# A nanobody against yeast YOR238W

The nanobody covered a largely helical surface of the uncharacterized *Saccharomyces cerevisiae* protein YOR238W, where nonpolar side chains lay among acidic and basic ones. All structures and binding effects described here were computed, not measured.

Target sequence: MDEKVELILVPCHSIWKSSSHPSDNSVNLGQLPEYWHLAPFQYEGNDHLAFIKHGLTAIKLLLQRFDTATVIFSGSQTKKEAGAISEAQSYYFLFEKLIRYVMSNDNIDVPNFDNELRLLLKEVKNLLSSQNVNVDELFYGGSITTEEFSLDSFDNLIYSIYRFEEVNKKFPQKITIIGFAFKMPRFISCHAKAIDYPQSNITYIGIDPKPANYNQTQLSKYYDDLVQMEDKNALSLFSSDWYATKDRLLTKKRSRNPFNRTAPYAQNIFCKENGKRIEGIEDDEEYFETKIKCKMPWSSPRQ

Starting nanobody: QLQLVESGGGLVQAGGSLRLSCTASGSDYAMGWFRQGPGKEREFVASISYSGGSTYYADSVKGRFTISRDNAKNTLYLQMNSLKSEDTAVYYCAAGEWYSDLSYDYWGKGTRVTVSS

This is the structural model for those sequences.
Amino acid sequence: MDEKVELILVPCHSIWKSSSHPSDNSVNLGQLPEYWHLAPFQYEGNDHLAFIKHGLTAIKLLLQRFDTATVIFSGSQTKKEAGAISEAQSYYFLFEKLIRYVMSNDNIDVPNFDNELRLLLKEVKNLLSSQNVNVDELFYGGSITTEEFSLDSFDNLIYSIYRFEEVNKKFPQKITIIGFAFKMPRFISCHAKAIDYPQSNITYIGIDPKPANYNQTQLSKYYDDLVQMEDKNALSLFSSDWYATKDRLLTKKRSRNPFNRTAPYAQNIFCKENGKRIEGIEDDEEYFETKIKCKMPWSSPRQ
Amino acid sequence: QLQLVESGGGLVQAGGSLRLSCTASGSDYAMGWFRQGPGKEREFVASISYSGGSTYYADSVKGRFTISRDNAKNTLYLQMNSLKSEDTAVYYCAAGEWYSDLSYDYWGKGTRVTVSS
């Protein structure tokens, strides 16, 4: 029996359209933007390729740490036009399809994958082959699962911790988050601190979007804009609303729940007994000091 | 609670031009245009960054369409030149907060563009 101690967390960013087919009968492996429910800002950077890189990186790490890690894709049913499918479940379906594709084909040069993604896919295929991995065990054996109720990045972290405990019967001793590099400060400097998760036990692996055919000046401008907007629209907001319970962050969270999902994690302290979220925390520092600090199952021992 | 209102649609002959506008009730969004032709799924047309310095176009409209924005007026524009019959669609304005969190979009009601013979 494996002793799972590490959560490998993949925050999801869109919903893959599994039923989309090009007219030329090629295979939908998520390689084209039209295979996803993308927001306007997700086209320039080929964000859909970054989503695939995040999931393949998680699977690569899992193959290297199979006995001790669980991968969780995290994201809810956030798009009305997609129907009652979560971001997390769509990632799970895509990555199972992609892994079975690479195991069934000698030539895995997928059109429209960029060079970085092609190399990553080859690395994953080599690990699968050299370890003689059973794909059914990988996907159905409990090593990869979903968290389907998160409505923001704070939820991605706290709900995935409780999901990890739900499936493994203990809280993670180590967390590796795989996401956009520009989002690292909000996860590490805001969310992890706000729930008292030890800084020495959490690692962030960042992979940013990558515009095609940009020169260095265009790339620098693109990434500068990413960092500026991340600060303005997320990092600064979470710095003054640690638990996303009020004002602009709460409004955004509510708008992402068109199917009225309620998280089932009974031991989650950020939910009331009836499963409803805690809202309207007025003094986040006081709440942290009185309810969270040194009181979470994952908190560091008192010194 | 962001509201998006498109205007400027109409009937135009092939080879002609049309300019669409979208007025937003707020600022600080990445914005874009999508369209949905008869019997088709909604498809991406163009997007523009918060700063207005970066634009991106679907291949089918490159060189013919120009996206721009006027942040003082919270207005997004789409200049459509050399129009073709396949450009006939309902055009939607869309906005999203840049990477604040997952899957967060606002959509307008759309404006119809018909390109005749």

Numbering runs sequentially along each chain, without an antibody scheme. Each candidate was built on and compared with the best design so far, called the parent sequence.

## The surface around target Met229

Grafting Ser27→Phe, Tyr29→Ser and Tyr50→Trp onto the starting nanobody left its predicted grip about the same. Binder positions 27 and 29 made no lasting contact before or after, and the larger ring at 50 rested on target Met229 as tyrosine had.

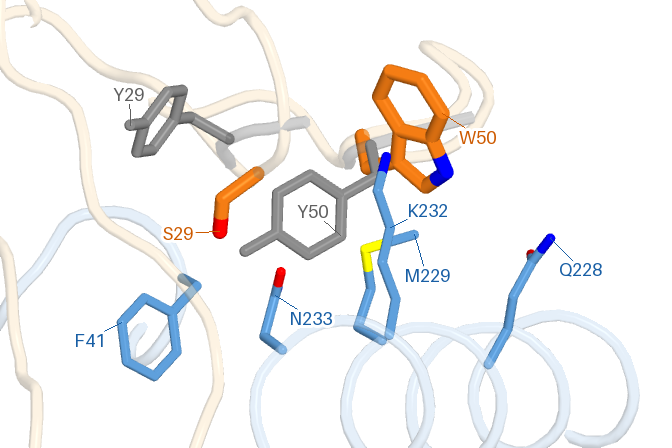
Tyr50→Trp and Tyr29→Ser, with old side chains gray, new ones orange, and target residues, including Met229 and Lys232, blue. Here and below, any dashes link polar atoms that lie close in one sampled model; the description keeps to bonds found in a majority of the models.

Given Tyr50→Trp and Ser54→Gln, the candidate was expected to roughly equal the parent sequence. Glutamine lay against target Glu44, which serine had only grazed, but no net advantage followed.

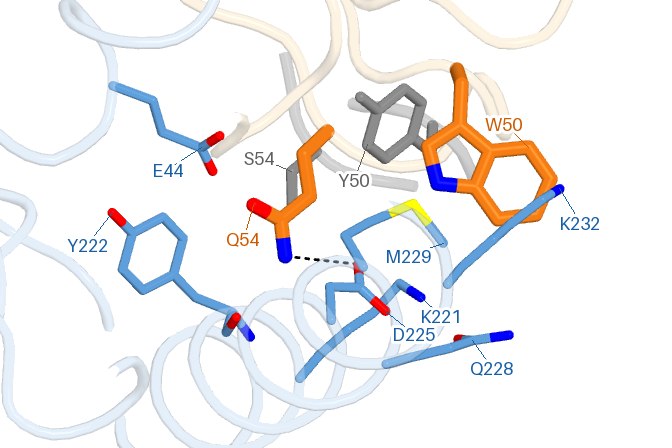
Ser54→Gln and Tyr50→Trp with target Glu44, Asp225 and Met229.

According to the model, Gly26→Glu with Tyr50→Trp likely had little effect on binding. Binder position 26 stayed off the target. Tryptophan reached target Gln228 as well as Met229, while packing on target Ser153 and Lys252 diminished. The starting nanobody remained the parent sequence.

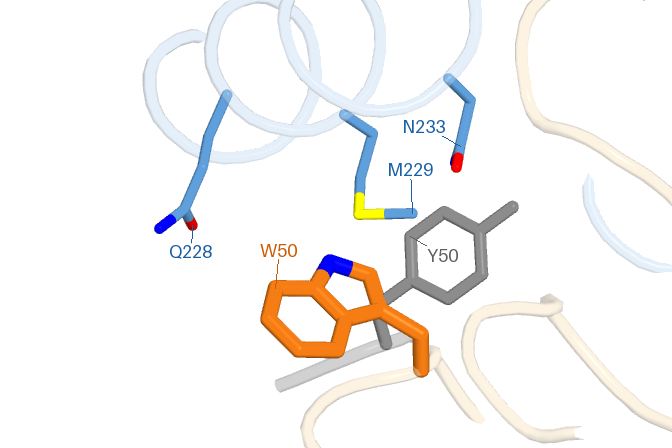
Tyr50→Trp with target Gln228, Met229 and Asn233.

Predicted binding by the Tyr50→Trp, Trp98→Tyr candidate slightly surpassed that of the parent sequence, and both replacements were kept. Binder residue 98 still met target Met229, but exchanged Asp225 and Leu226 for Phe41 and a backbone hydrogen bond to Asn233. The smaller ring may have let the loop settle more comfortably.

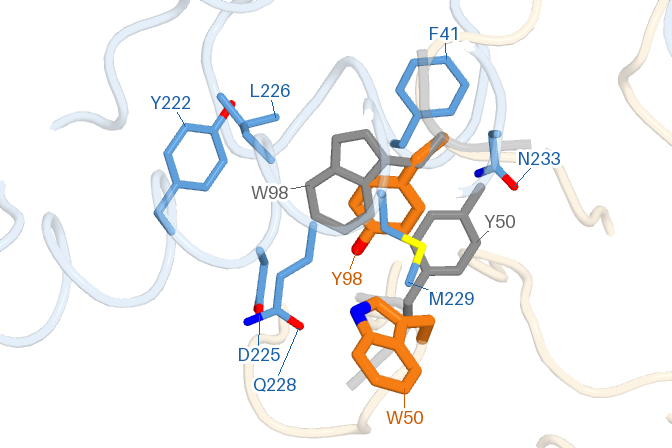
Trp98→Tyr and Tyr50→Trp with target Phe41, Met229 and Asn233.

Next to the parent sequence, the Ser47→Tyr, Tyr98→Trp candidate was predicted to bind slightly worse. Binder Tyr47 extended beyond target Pro40 to Phe41 and hydrogen-bonded to Glu44, and binder Trp98 preserved the backbone bond. Packing lost by binder Ala30 and Tyr104 may have offset the gains.

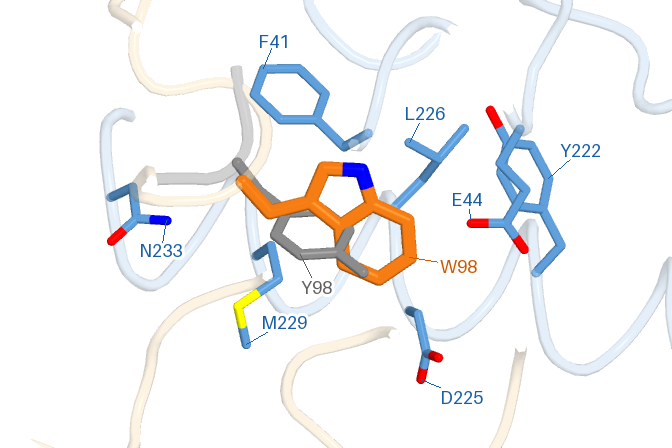
Tyr98→Trp with target Phe41, Tyr222 and Met229.

## The long loop between target Phe41 and Arg256

Introducing Gly96→Ala, Leu102→Thr and Ser103→Asp left the modelled grip essentially unchanged, and the parent sequence stood. Alanine met target Phe41, threonine met target Lys252 and Arg256, and aspartate formed a salt bridge with that arginine. Repulsion between the aspartate and target Glu87 may have cancelled any benefit.

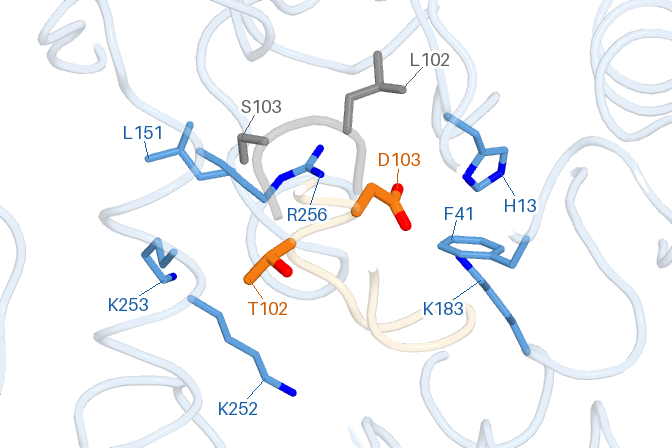
Leu102→Thr and Ser103→Asp with target Lys252 and Arg256, the old binder overlaid on the new pose.

With Ser27→Asp and Tyr98→Trp, the candidate was expected to fall short of the parent sequence. Binder position 27 remained out of contact, while tryptophan regained target Asp225 and Leu226 but lost the backbone bond to Asn233. That bond had survived in the earlier Tyr98→Trp candidate, so ring bulk seemed the likelier shared drawback.

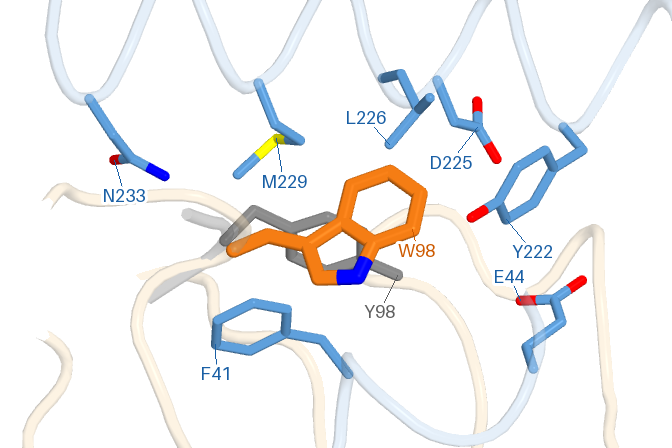
Tyr98→Trp with target Asp225, Leu226 and Asn233.

The model indicated that Leu102→Thr with Tyr106→Val likely enhanced binding, and both were carried forward. The contacts did not explain why: binder residue 102 merely went from brushing target Thr78 and Glu87 to brushing His13, and binder residue 106 had no steady partner in either form.

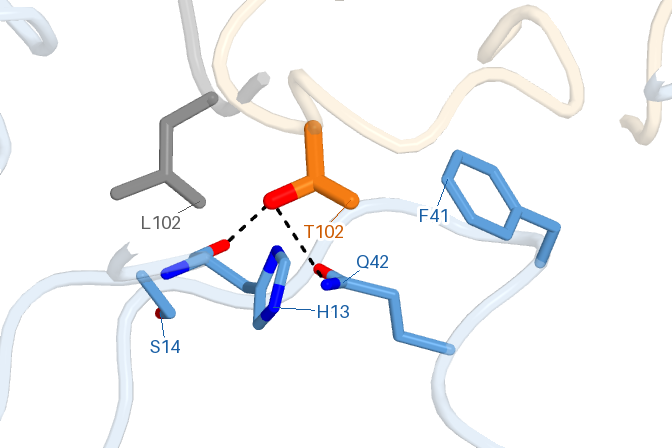
Leu102→Thr with target His13 and Gln42, the old binder overlaid on the new pose.

Computed binding by the Ser54→Tyr, Tyr98→Ile, Asp101→Tyr, Tyr104→Met candidate trailed far behind that of the parent sequence. Binder positions 98 and 104 kept their partners, while 54 traded a hydrogen bond to target Glu44 for broader packing. Removing binder Asp101 erased salt bridges to target Arg186 and Arg256 and a hydrogen bond to the Ser153 backbone. This was plausibly the main cost, since a neutral ring, despite new contacts, cannot balance those charges.

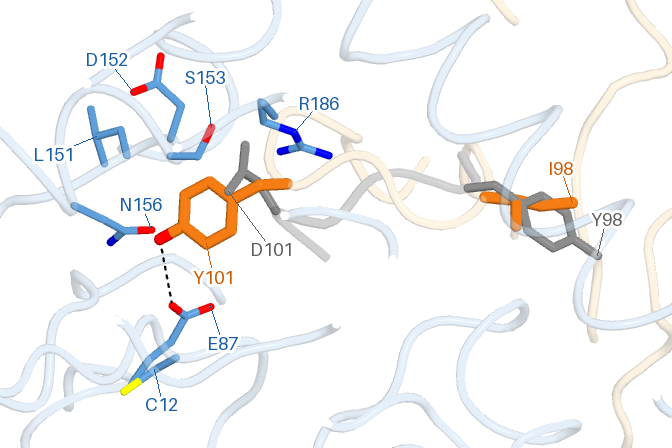
Asp101→Tyr and Tyr98→Ile with target Glu87, Ser153 and Arg186.

Beside the parent sequence, the Tyr98→Trp, Thr102→Met, Val106→Tyr candidate bound worse in the model. Tryptophan kept the contacts at binder position 98, and the restored tyrosine only skimmed target Ser255. Methionine lay on target Thr78, Ser255 and Arg256, possibly disturbing that arginine, whose salt bridge with binder Asp101 disappeared.

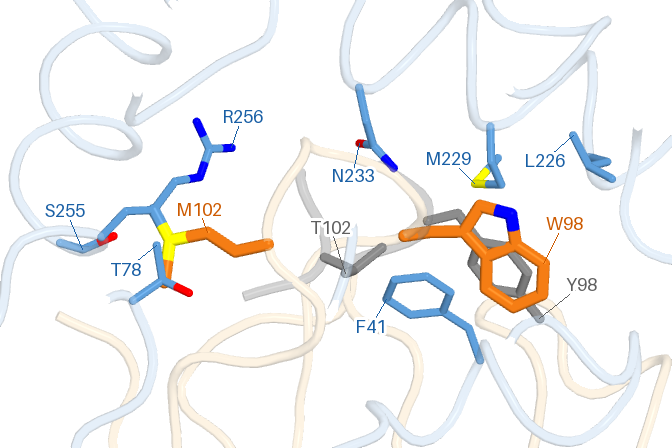
Thr102→Met and Tyr98→Trp with target Phe41, Thr78 and Arg256.

Grafting Gly32→Ser, Ser54→His, Ala95→Tyr, Ser100→Asp and Ser103→Arg onto the parent sequence greatly loosened its predicted grip. Binder residues 32 and 95 stayed marginal, and histidine left target Glu44 for Tyr214, Gln218 and Lys221. The new aspartate paired with target Lys252 and Arg256, and the arginine with target Glu81, though close to positive Lys79. These pairings apparently could not repay the lost bonds from binder Tyr98 to target Asn233 and binder Asp101 to target Arg256.

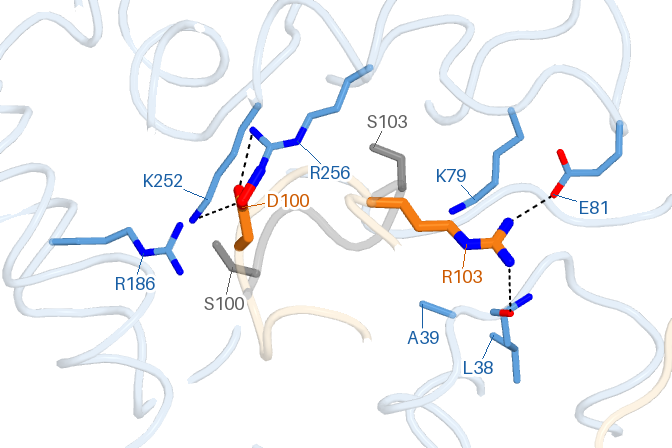
Ser103→Arg and Ser100→Asp with target Lys79, Glu81, Lys252 and Arg256.

## Target Phe41 and the neighbouring acids

Given Ser47→Tyr, Ser54→Arg, Gly96→Ser, Tyr98→Pro and Ser103→Asp, the candidate was expected to surpass the parent sequence slightly, and all five were adopted. Arginine replaced a hydrogen bond to target Glu44 with salt bridges to both Glu44 and Asp225. Binder Tyr47 covered target Pro40 and Phe41 and hydrogen-bonded to Glu44, while binder Ser96 also met that phenylalanine. Proline preserved the contacts at 98 without an aromatic ring, and binder Asp103 made only glancing contact. No replacement could be credited alone.

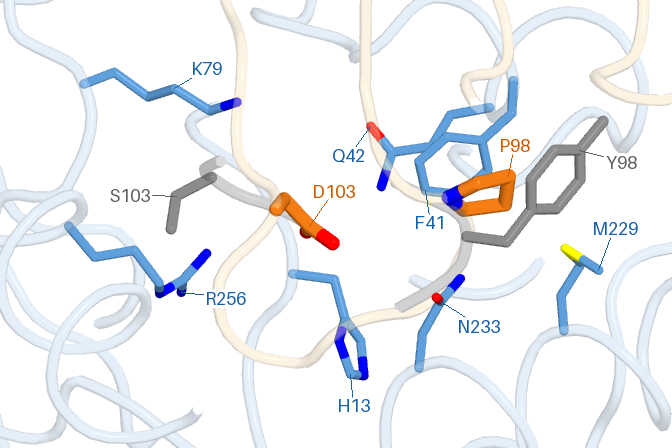
Ser103→Asp and Tyr98→Pro with target Phe41, Lys79, Met229 and Asn233.

By the model's account, Ala30→Trp, Tyr99→Arg and Thr102→Glu likely diminished binding. Tryptophan reached target Phe41 and Met229, and glutamate paired with target Arg256, but the pose shifted and binder Asp28 lost its salt bridge to target Lys232. Binder residue 99 gave up hydrogen bonds to target Asp47, Tyr222 and Arg186, and its new charge probably sat poorly among target Phe41, Phe182 and Leu226.

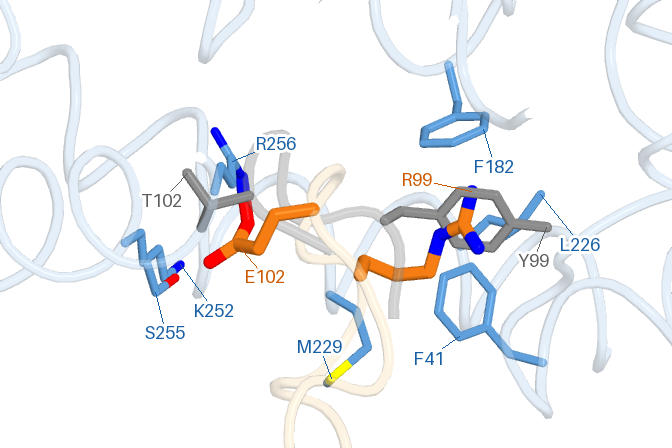
Tyr99→Arg and Thr102→Glu with target Phe41, Phe182, Leu226 and Arg256.

Modelled binding by the Tyr29→Phe, Arg54→Ser, Val106→Tyr candidate trailed that of the parent sequence. Binder positions 29 and 106 had no persistent contacts either way. The likeliest cause was the short serine at 54, which surrendered the salt bridges to target Glu44 and Asp225 and the packing against Tyr222.

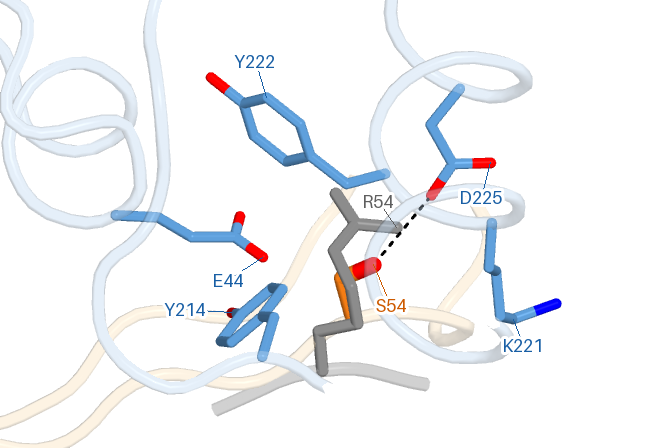
Arg54→Ser with target Glu44, Tyr222 and Asp225.

Compared with the parent sequence, the Ser96→Ala, Ser100→Ala, Tyr104→Leu, Val106→His candidate was predicted to bind better, and was retained. Binder Ala96 stayed on target Phe41, binder Ala100 remained marginal, and binder His106 had no steady partner. Leucine let go of target Ser255, and binder Tyr47 lost its hydrogen bond, so the contacts offered no clear reason for the gain.

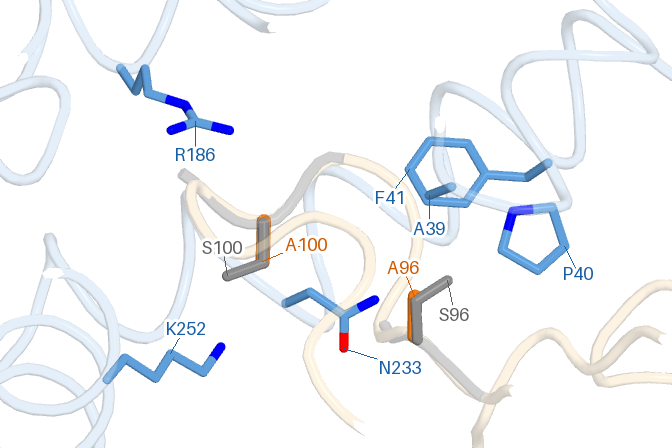
Ser100→Ala and Ser96→Ala with target Phe41, Arg186, Asn233 and Lys252.

## The interface as a whole

That candidate was the best overall. It was predicted to bind far better than the starting nanobody, with moderate confidence in its modelled interface.

Final nanobody: QLQLVESGGGLVQAGGSLRLSCTASGSDYAMGWFRQGPGKEREFVAYISWSGGRTYYADSVKGRFTISRDNAKNTLYLQMNSLKSEDTAVYYCAAAEPYADTDLDHWGKGTRVTVSS

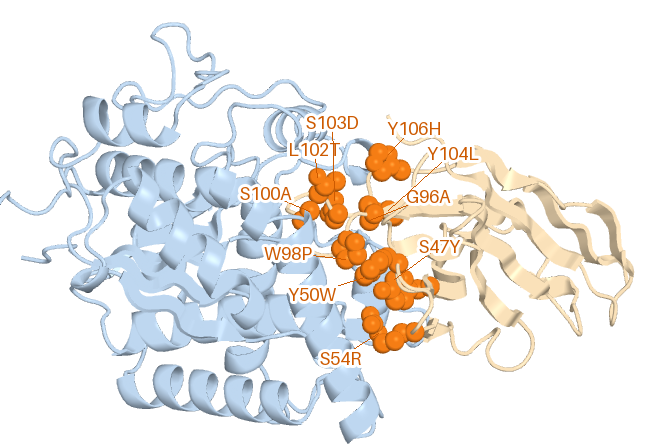
The final complex, with the target pale blue, the binder pale orange and side chains that differ from the start as orange spheres.

The predictions favored nonpolar cover over the target's Pro40, Phe41, Tyr43 and Met229, supplied by binder aromatics at 34, 44, 47, 50 and 56 and by compact Ala96 and Pro98. Binder Tyr99 offered both a ring for the target's hydrophobic cluster and hydrogen bonding. Around this centre they favored complementary charges: binder Arg54 between target Glu44 and Asp225, and binder Asp101 against target Arg186. The binder's Asp28, Glu41 and Glu97 also paired with basic target residues, but were never varied.

The predictions disfavored candidates with tryptophan at binder position 98, arginine at 99 or tyrosine at 101, and those that gave up Arg54 or added charges at the expense of established bonds. Because replacements came in groups, each of these single-position preferences remained an inference.